A phenylalanine at the very C-terminus closes the site addressed here on the TonB-dependent receptor domain-containing protein of Pseudomonas mandelii. A 93-residue minibinder pairs its first strand with the target's last and lays its second helix across the adjoining sheet. All structures and binding effects described are predicted by computation; none is measured in a laboratory.

Target: MFSTPLNAKSPFTTYRLPGAFNKLTIGGGVNWQDSIYTYAVNPAGNSEKIQQDAYALVNLMARYEFTENLSGQVNANNVTDEKYFDIFDAYGALTYGAPRSITASAKYRF

Starting binder, the first parent: PPKEEYLILFFFSDGRVLRVTILDGVVIFRDADGTILEVGVADSPKEAKRLIRRVIRRHFGPDKLAPQKQLINQKFKFLFGDDDDDDDDDDDD

Structure prediction before any mutation:
Amino acid sequence: MFSTPLNAKSPFTTYRLPGAFNKLTIGGGVNWQDSIYTYAVNPAGNSEKIQQDAYALVNLMARYEFTENLSGQVNANNVTDEKYFDIFDAYGALTYGAPRSITASAKYRF
Amino acid sequence: PPKEEYLILFFFSDGRVLRVTILDGVVIFRDADGTILEVGVADSPKEAKRLIRRVIRRHFGPDKLAPQKQLINQKFKFLFGDDDDDDDDDDDD
């Protein structure tokens, strides 16, 4: 039977700093996946357990309001560059999960 | 009337960078050196997302697109708000 992941969701929280730093918002989250397994039939017709250990992906965000007309944001996913597989069905449907990815963006109103 | 210009930078695992600017529906794609890779027109944020995905796939490779899909959605929520409820359109091909 499939083990139930305790925390398959991806909580992500942001916090706008108070006071003099109120132009800065920071954020972070963790994509947590408990150890999972499934059973698949091997070429000999026998059931085999396929399992991946638990892993965590750390994501970060920072947003800064430079002026009322200019803001910027940086997002980083999998900042620790954790190596993991996207597990599909048995027998060759494994791919690496996404490595560390970074984006930056800005919005300017004029 | 006020105008908005948007800048998005994608940093790929091989060290390459894609620079995207959006102004008045014109989407310009440049590499790290500023060389224009493509110019497109998007009448909506959803169309702009489709252009970005296509350019990443075409000029950087499909393996570079997969890690960026969630970040593209997060960026568009930041830049344009929650109005863009884009489902995954990976099967446009």
């Amino acid at each position: 039977m499939f083990s139930t992941p305790l925390n398959a969701k991806s909580p992500f929280t942001t916090y706008r700093l108070p006071g003099a730093f109120n132009k800065l918002t920071i954020g972070g989250g963790v994509n947590w996946q408990d150890s999972i397994y499934t059973y698949a039939v091997n070429p000999a017709g026998n059931s085999e357990k396929i399992q991946q250990d638990a892993y965590a992906l750390v994501n970060l965000m920072a947003r800064y309001e430079f002026t009322e007309n200019l803001s910027g944001q940086v997002n980083a996913n999998n900042v620790t560059d954790e190596k993991y597989f996207d597990i599909f069905d048995a027998y060759g449907a494994l791919t690496y999960g996404a490595p560390r990815s970074i984006t930056a963006s800005a919005k300017y109103r004029f | 009337p006020p105008k908005e210009e948007y800048l998005i930078l994608f940093f790929f695992s091989d060290g390459r960078v894609l620079r995207v600017t959006i102004l008045d529906g014109v989407v310009i794609f440049r590499d790290a050196d500023g060389t224009i890779l493509e110019v497109g027109v998007a009448d909506s944020p959803k169309e702009a997302k489709r252009l970005i995905r296509r350019v990443i796939r075409r000029h950087f490779g499909p393996d570079k697109l997969a890690p960026q899909k969630q970040l593209i959605n997060q960026k568009f929520k930041f830049l344009f708000g929650d109005d863009d409820d884009d489902d995954d359109d990976d099967d446009d091909d």

Glu5→Ile + Gln70→Leu is predicted to impair binding severely. In the parent, strand residue Glu5 pairs backbones with target Tyr108, while helix residue Gln70 grazes target Asn77. The variant cannot be placed reliably, so the cause is unresolved.

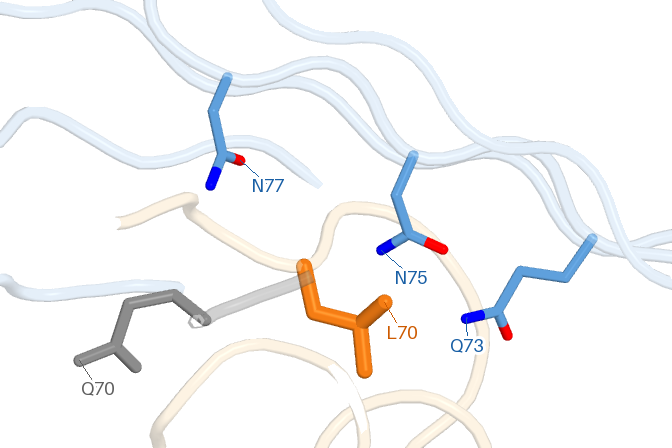
Gln70→Leu on the parent's pose, old side chain gray and new orange, with target Gln73, Asn75 and Asn77 in blue. Throughout, dashed lines are the polar contacts of just the one model drawn; the text goes by what most predictions agree on, which may be fewer bonds.

Glu4→Ile + Phe11→Lys ranks far worse. No dependable complex emerges, but isoleucine cannot keep Glu4's salt bridge to target Arg109, and lysine puts a charge where Phe11 covers target Ile102 and Thr103. Either strand substitution could be responsible.

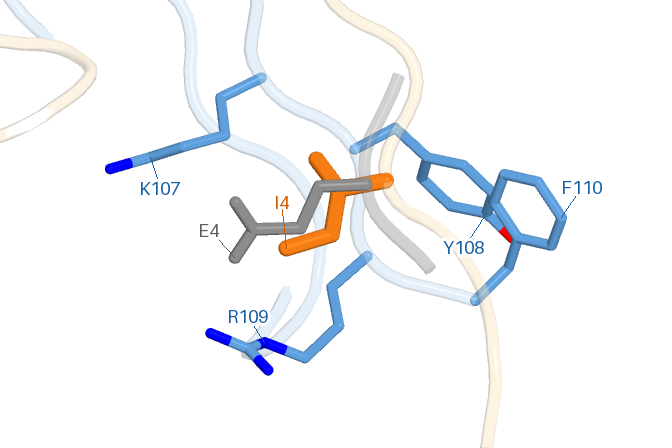
Glu4→Ile on the parent's pose, beside target Lys107 through Phe110.

Lys3→Arg + Gln68→Tyr is predicted to boost binding and becomes the parent. Arg3 retains the backbone pairing and packing with target Phe110. On the helix, Gln68 hardly reaches the sheet, whereas the larger tyrosine lies against target Ser101, Ile102 and Thr103 and hydrogen-bonds to the Ile102 backbone, making it the likelier contributor.

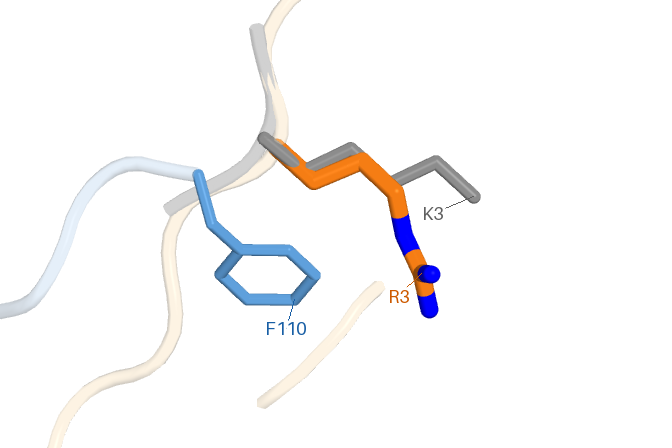
Lys3→Arg beside target Phe110.

With Leu7→Met + Leu9→Val, the design is predicted to bind much more weakly. The leucines pair with the backbones of target Ala106 and Ala104, and Leu9 also rests against Ala104. The variant's placement is uncertain, and these contacts do not explain so large a cost for conservative substitutions.

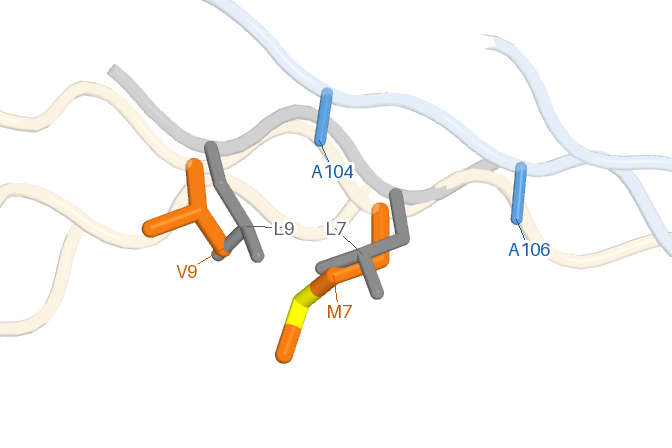
Leu7→Met + Leu9→Val on the parent's pose, with target Ala104 and Ala106.

Glu4→Ser + Leu7→Ile is predicted to diminish binding. Ile7 preserves the backbone bond to target Ala106, but the short, neutral serine gives up the salt bridge and packing with target Arg109, a plausible source of the decline.

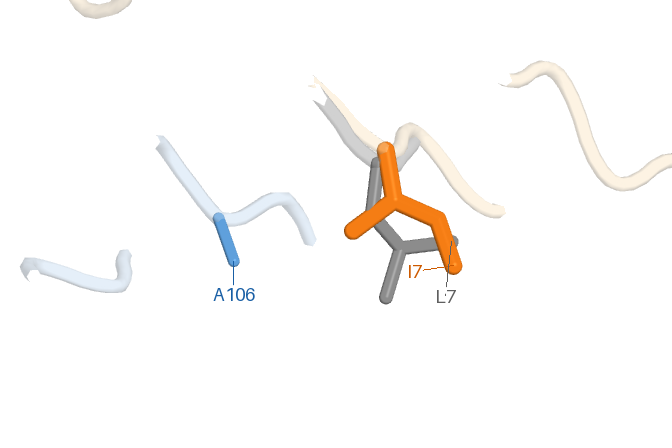
Leu7→Ile opposite target Ala106.

The variant Pro2→Val + Tyr68→Ile ranks much worse. Valine, in the N-terminal loop, meets target Arg109 as proline does. Ile68 only brushes target Ser101, suggesting that the tyrosine's broad ring and its hydrogen bond to target Ile102 are missed.

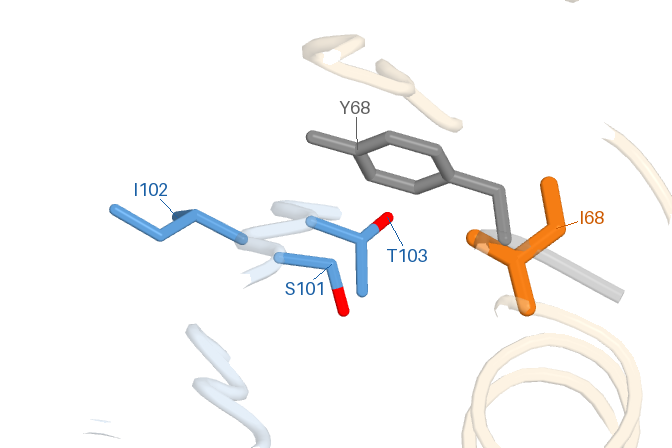
Tyr68→Ile with target Ser101, Ile102 and Thr103.

Lys75→Arg + Phe78→Thr is predicted to diminish binding sharply. In the parent helix, Lys75 hydrogen-bonds to target Gln73, Asn75 and Ser105, and Phe78 spreads over target Arg63, Ser71, Gly72 and Gln73. Arginine may be too bulky and threonine too small, although no reliable model is available to check this.

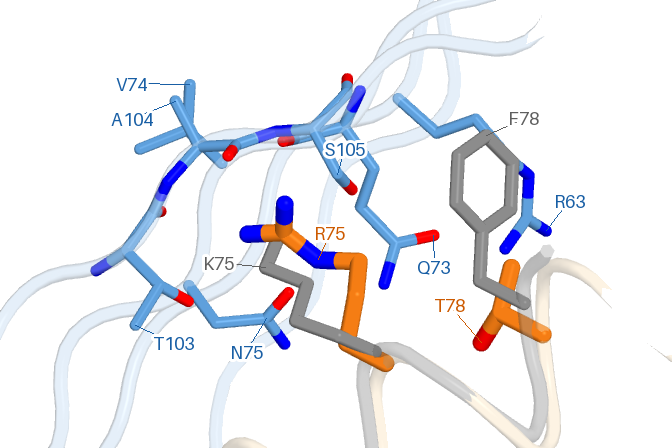
Lys75→Arg + Phe78→Thr on the parent's pose, near target Arg63, Gln73, Asn75 and Ser105.

Arg3→Leu + Phe78→Arg ranks far worse, leaving the binder's position undefined. Leucine could in principle keep the backbone bond to target Phe110. Arg78, however, replaces an aromatic ring with a positive charge near target Arg63, which may repel it.

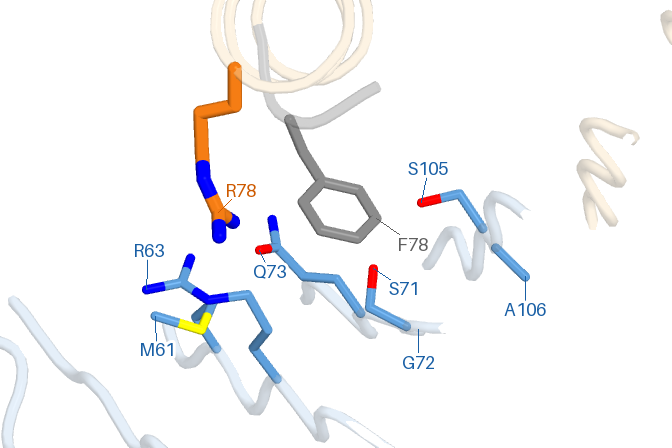
Phe78→Arg on the parent's pose, near target Arg63, Ser71, Gly72 and Gln73.

Glu5→Ile + Pro67→Asn is predicted to improve binding, and both substitutions are carried forward. Ile5 keeps its backbone pairing and adds packing against target Tyr108 and Phe110, whose rings suit a hydrophobic neighbour. Helix residue Asn67 meets target Ala98 and Pro99, though proline's backbone bond to target Ser101 is gone. Ile5 is thus acceptable here, so its earlier poor showing may reflect Leu70 or the different parent.

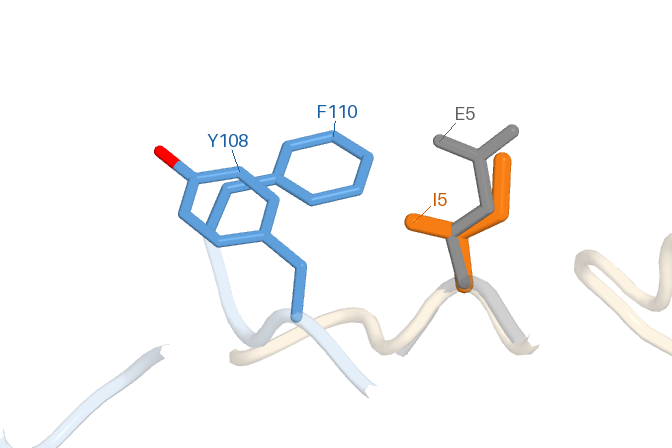
Glu5→Ile with target Tyr108 and Phe110.

A binder carrying Ile5→Gly + Tyr68→Met is predicted to bind more weakly. Glycine maintains strand pairing but offers no side chain to target Tyr108 and Phe110. Methionine still reaches target Ser101 but loses the Thr103 contact and the Ile102 hydrogen bond. A new salt bridge from binder Asp86 to target Lys9 apparently does not compensate.

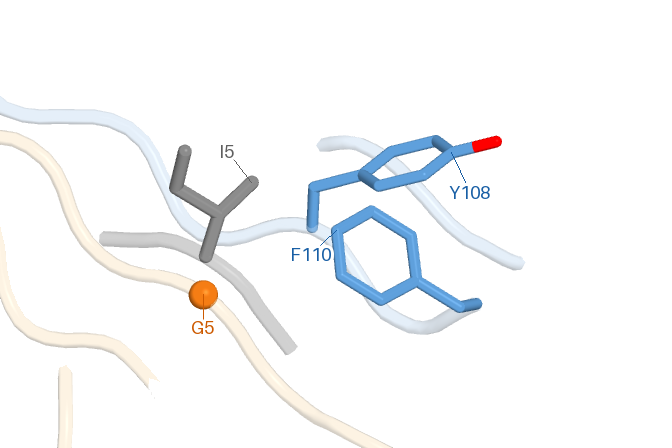
Ile5→Gly with target Tyr108 and Phe110.

Leu7→Phe + Ile8→Lys + Gln70→Leu + Leu71→Ile is predicted to impair binding greatly. Leu71 sits among target Asn75, Asn77 and Ser101 through Thr103, whereas Ile71 merely skims Asn77. The binder shifts, and its Tyr68 loses the bond to target Ile102. Phe7 stays paired, Leu70 stays peripheral and Lys8 gains contact with target Thr103 and Ser105, so poorer seating of the helix may dominate.

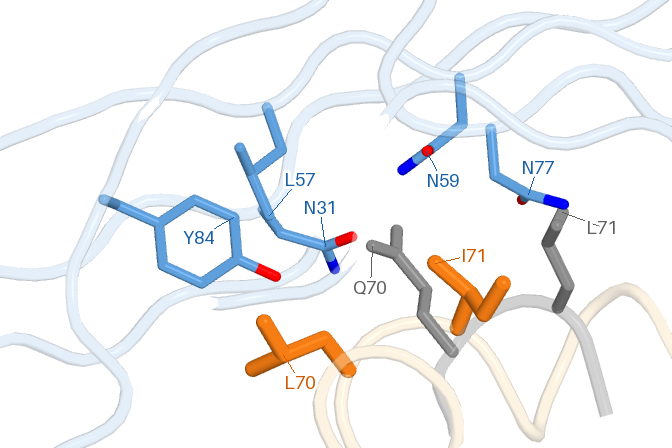
Gln70→Leu + Leu71→Ile, with the parent laid onto the new pose, near target Asn31, Asn59 and Asn77.

Tyr6→Leu + Leu79→Phe ranks worse. Leu6 still meets target Lys107, and helix residue Phe79 retains target Ser105 and Lys107 while adding a backbone bond. The cost may be indirect, since binder Gln74 loses its hydrogen bond to target Asn75 and binder Phe78 its contact with target Ser71.

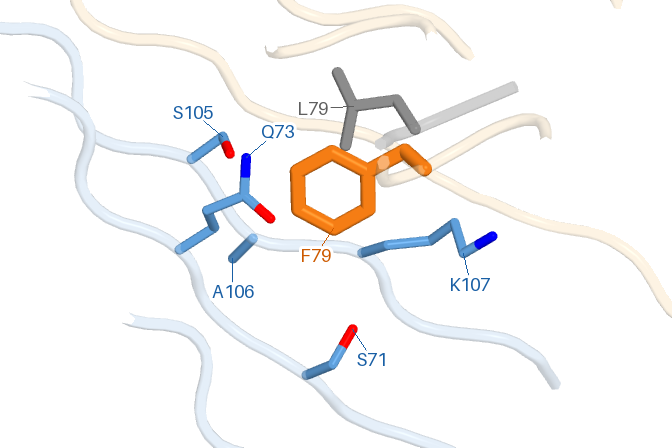
Leu79→Phe near target Ser105, Ala106 and Lys107.

With Leu9→Ile + Leu71→Asn + Lys75→Gln + Asp83→Glu, the design is predicted to bind more tightly and becomes the parent. Asn71 trades most of leucine's packing for hydrogen bonds to target Asn77, Ser101 and Thr103. Gln75 keeps the bonds to target Asn75 and Ser105 and engages the backbone of Ser105 instead of Gln73. Amides both donate and accept hydrogen bonds, which plausibly suits this polar surface, though neither substitution is tested alone. Ile9 keeps only its backbone pairing with target Ala104, and loop position 83 makes no lasting contact.

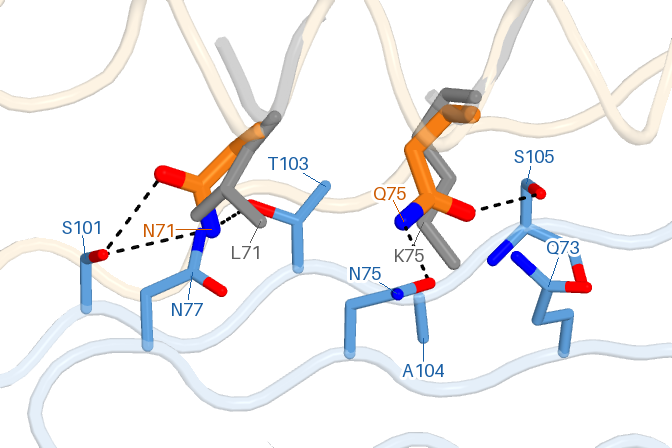
Leu71→Asn + Lys75→Gln with target Asn75, Asn77, Ser101, Thr103 and Ser105.

Tyr6→Glu + Ser13→Thr leaves predicted binding essentially unchanged, and the parent stays. Glu6 largely gives up tyrosine's contact with target Lys107 and forms no salt bridge, while loop residue Thr13 just reaches target Pro99 and Arg100. The ring at position 6 appears dispensable.

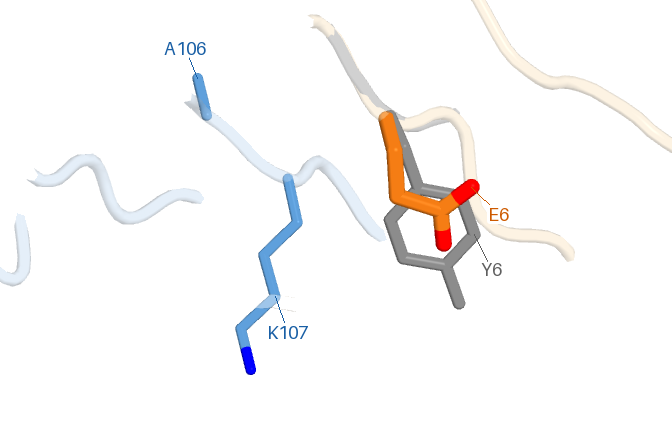
Tyr6→Glu beside target Ala106 and Lys107.

Phe10→Asn + Gln70→Asn is predicted to diminish binding. Asn10 replaces ring packing against target Thr103 with a hydrogen bond, and position 70, previously marginal, bonds to target Ser10. These gains may not repay the lost packing or the loss of binder Gln74's bond to target Asn77.

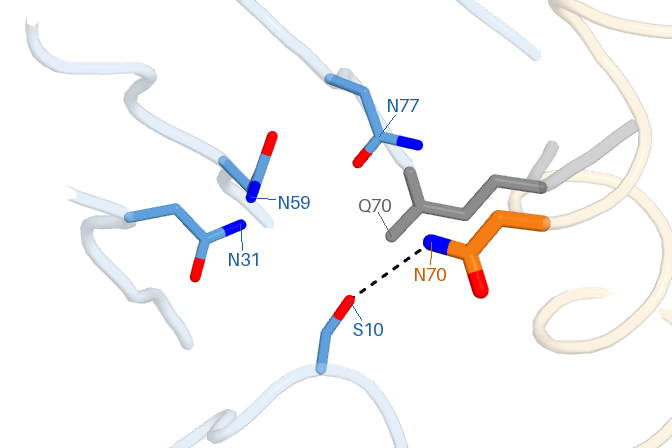
Gln70→Asn with target Ser10, Asn31, Asn59 and Asn77.

Arg3→Lys + Tyr6→Leu + Phe11→Ile + Gln75→Leu ranks far worse. Lys3 behaves like arginine, but Leu6 loosens from target Lys107, Ile11 loses the pairing with target Ile102, and the Leu75 side chain cannot hydrogen-bond to target Asn75 or Ser105. Strand and helix probably suffer together.

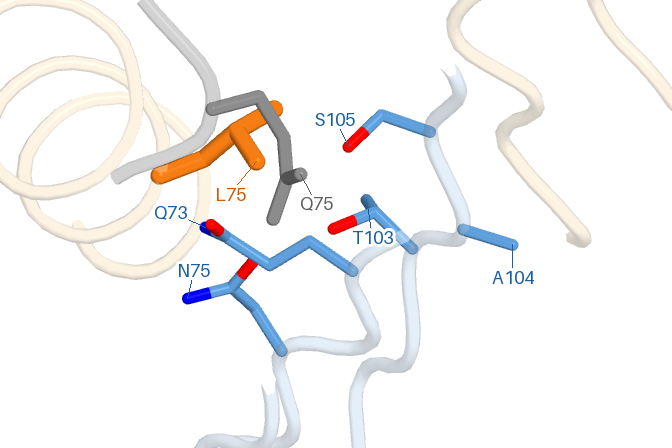
Gln75→Leu with target Gln73, Asn75, Thr103 and Ser105.

The combination Arg3→Lys + Phe10→Gln + Gln74→Arg + Phe78→Leu is predicted to impair binding severely. It removes the rings covering target Thr103 and the patch around Gly72, along with the amide bonded to target Asn77. Without a trustworthy model of the complex, these effects cannot be separated.

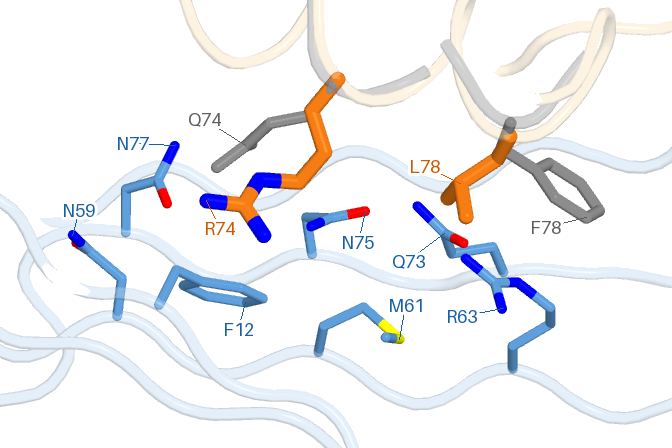
Gln74→Arg + Phe78→Leu on the parent's pose, near target Arg63, Gln73, Asn75 and Asn77.

Phe11→Trp + Phe78→Tyr ranks about level with the parent and is not adopted. Both rings preserve the existing contacts. Trp11 extends to target Thr103 and Ala104, and Tyr78 adds hydrogen bonds to target Ser71 and Gly72, with no evident net benefit.

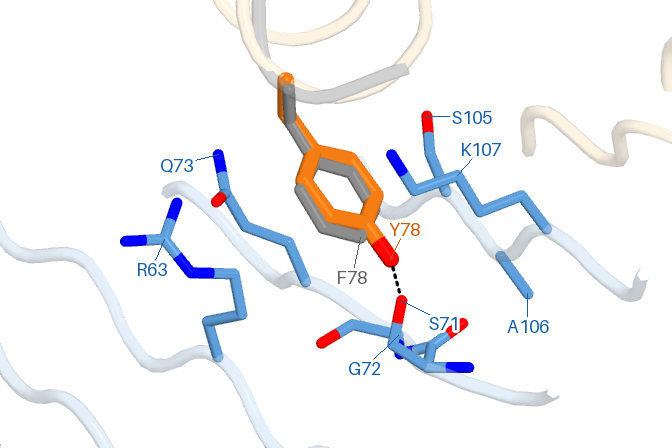
Phe78→Tyr with target Arg63, Ser71, Gly72, Gln73 and Lys107.

The best design overall carries Lys3→Arg + Glu5→Ile + Leu9→Ile + Pro67→Asn + Gln68→Tyr + Leu71→Asn + Lys75→Gln + Asp83→Glu. It ranks far better than the start, and its interface is predicted with confidence.

Final binder: PPREIYLIIFFFSDGRVLRVTILDGVVIFRDADGTILEVGVADSPKEAKRLIRRVIRRHFGPDKLANYKQNINQQFKFLFGDEDDDDDDDDDD

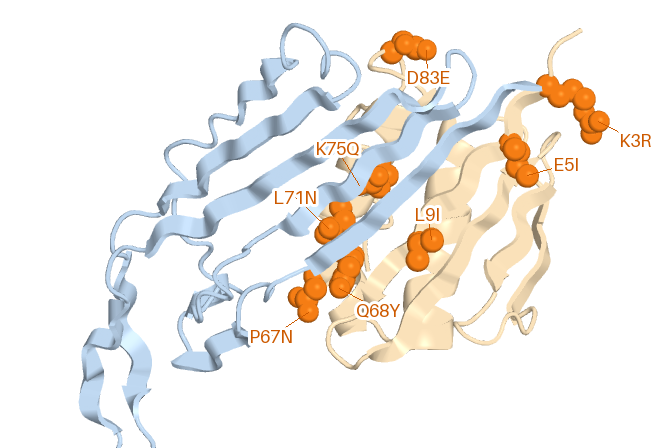
The final complex, target pale blue and binder pale orange, with side chains that differ from the start as orange spheres.

The predictions favor a binder strand that pairs through positions 3, 5, 7, 9 and 11 with the target edge from Phe110 to Ile102. Because substitutions are always combined, individual preferences are inferences: glutamate at 4 beside target Arg109, a hydrophobic side chain at 5 against target Tyr108 and Phe110, and aromatic rings at 10 and 11 over target Thr103 and Ile102.

On the helix, they favor tyrosine at 68, amides at 71, 74 and 75 facing the target's asparagines, serines and threonine, and phenylalanine or tyrosine at 78 over target Gly72. They disfavor removing the rings at 10, 11, 68 or 78 and placing leucine at 75. Every variant altering Leu7 or Gln70 also ranks worse, and added hydrogen bonds alone do not ensure tighter predicted binding.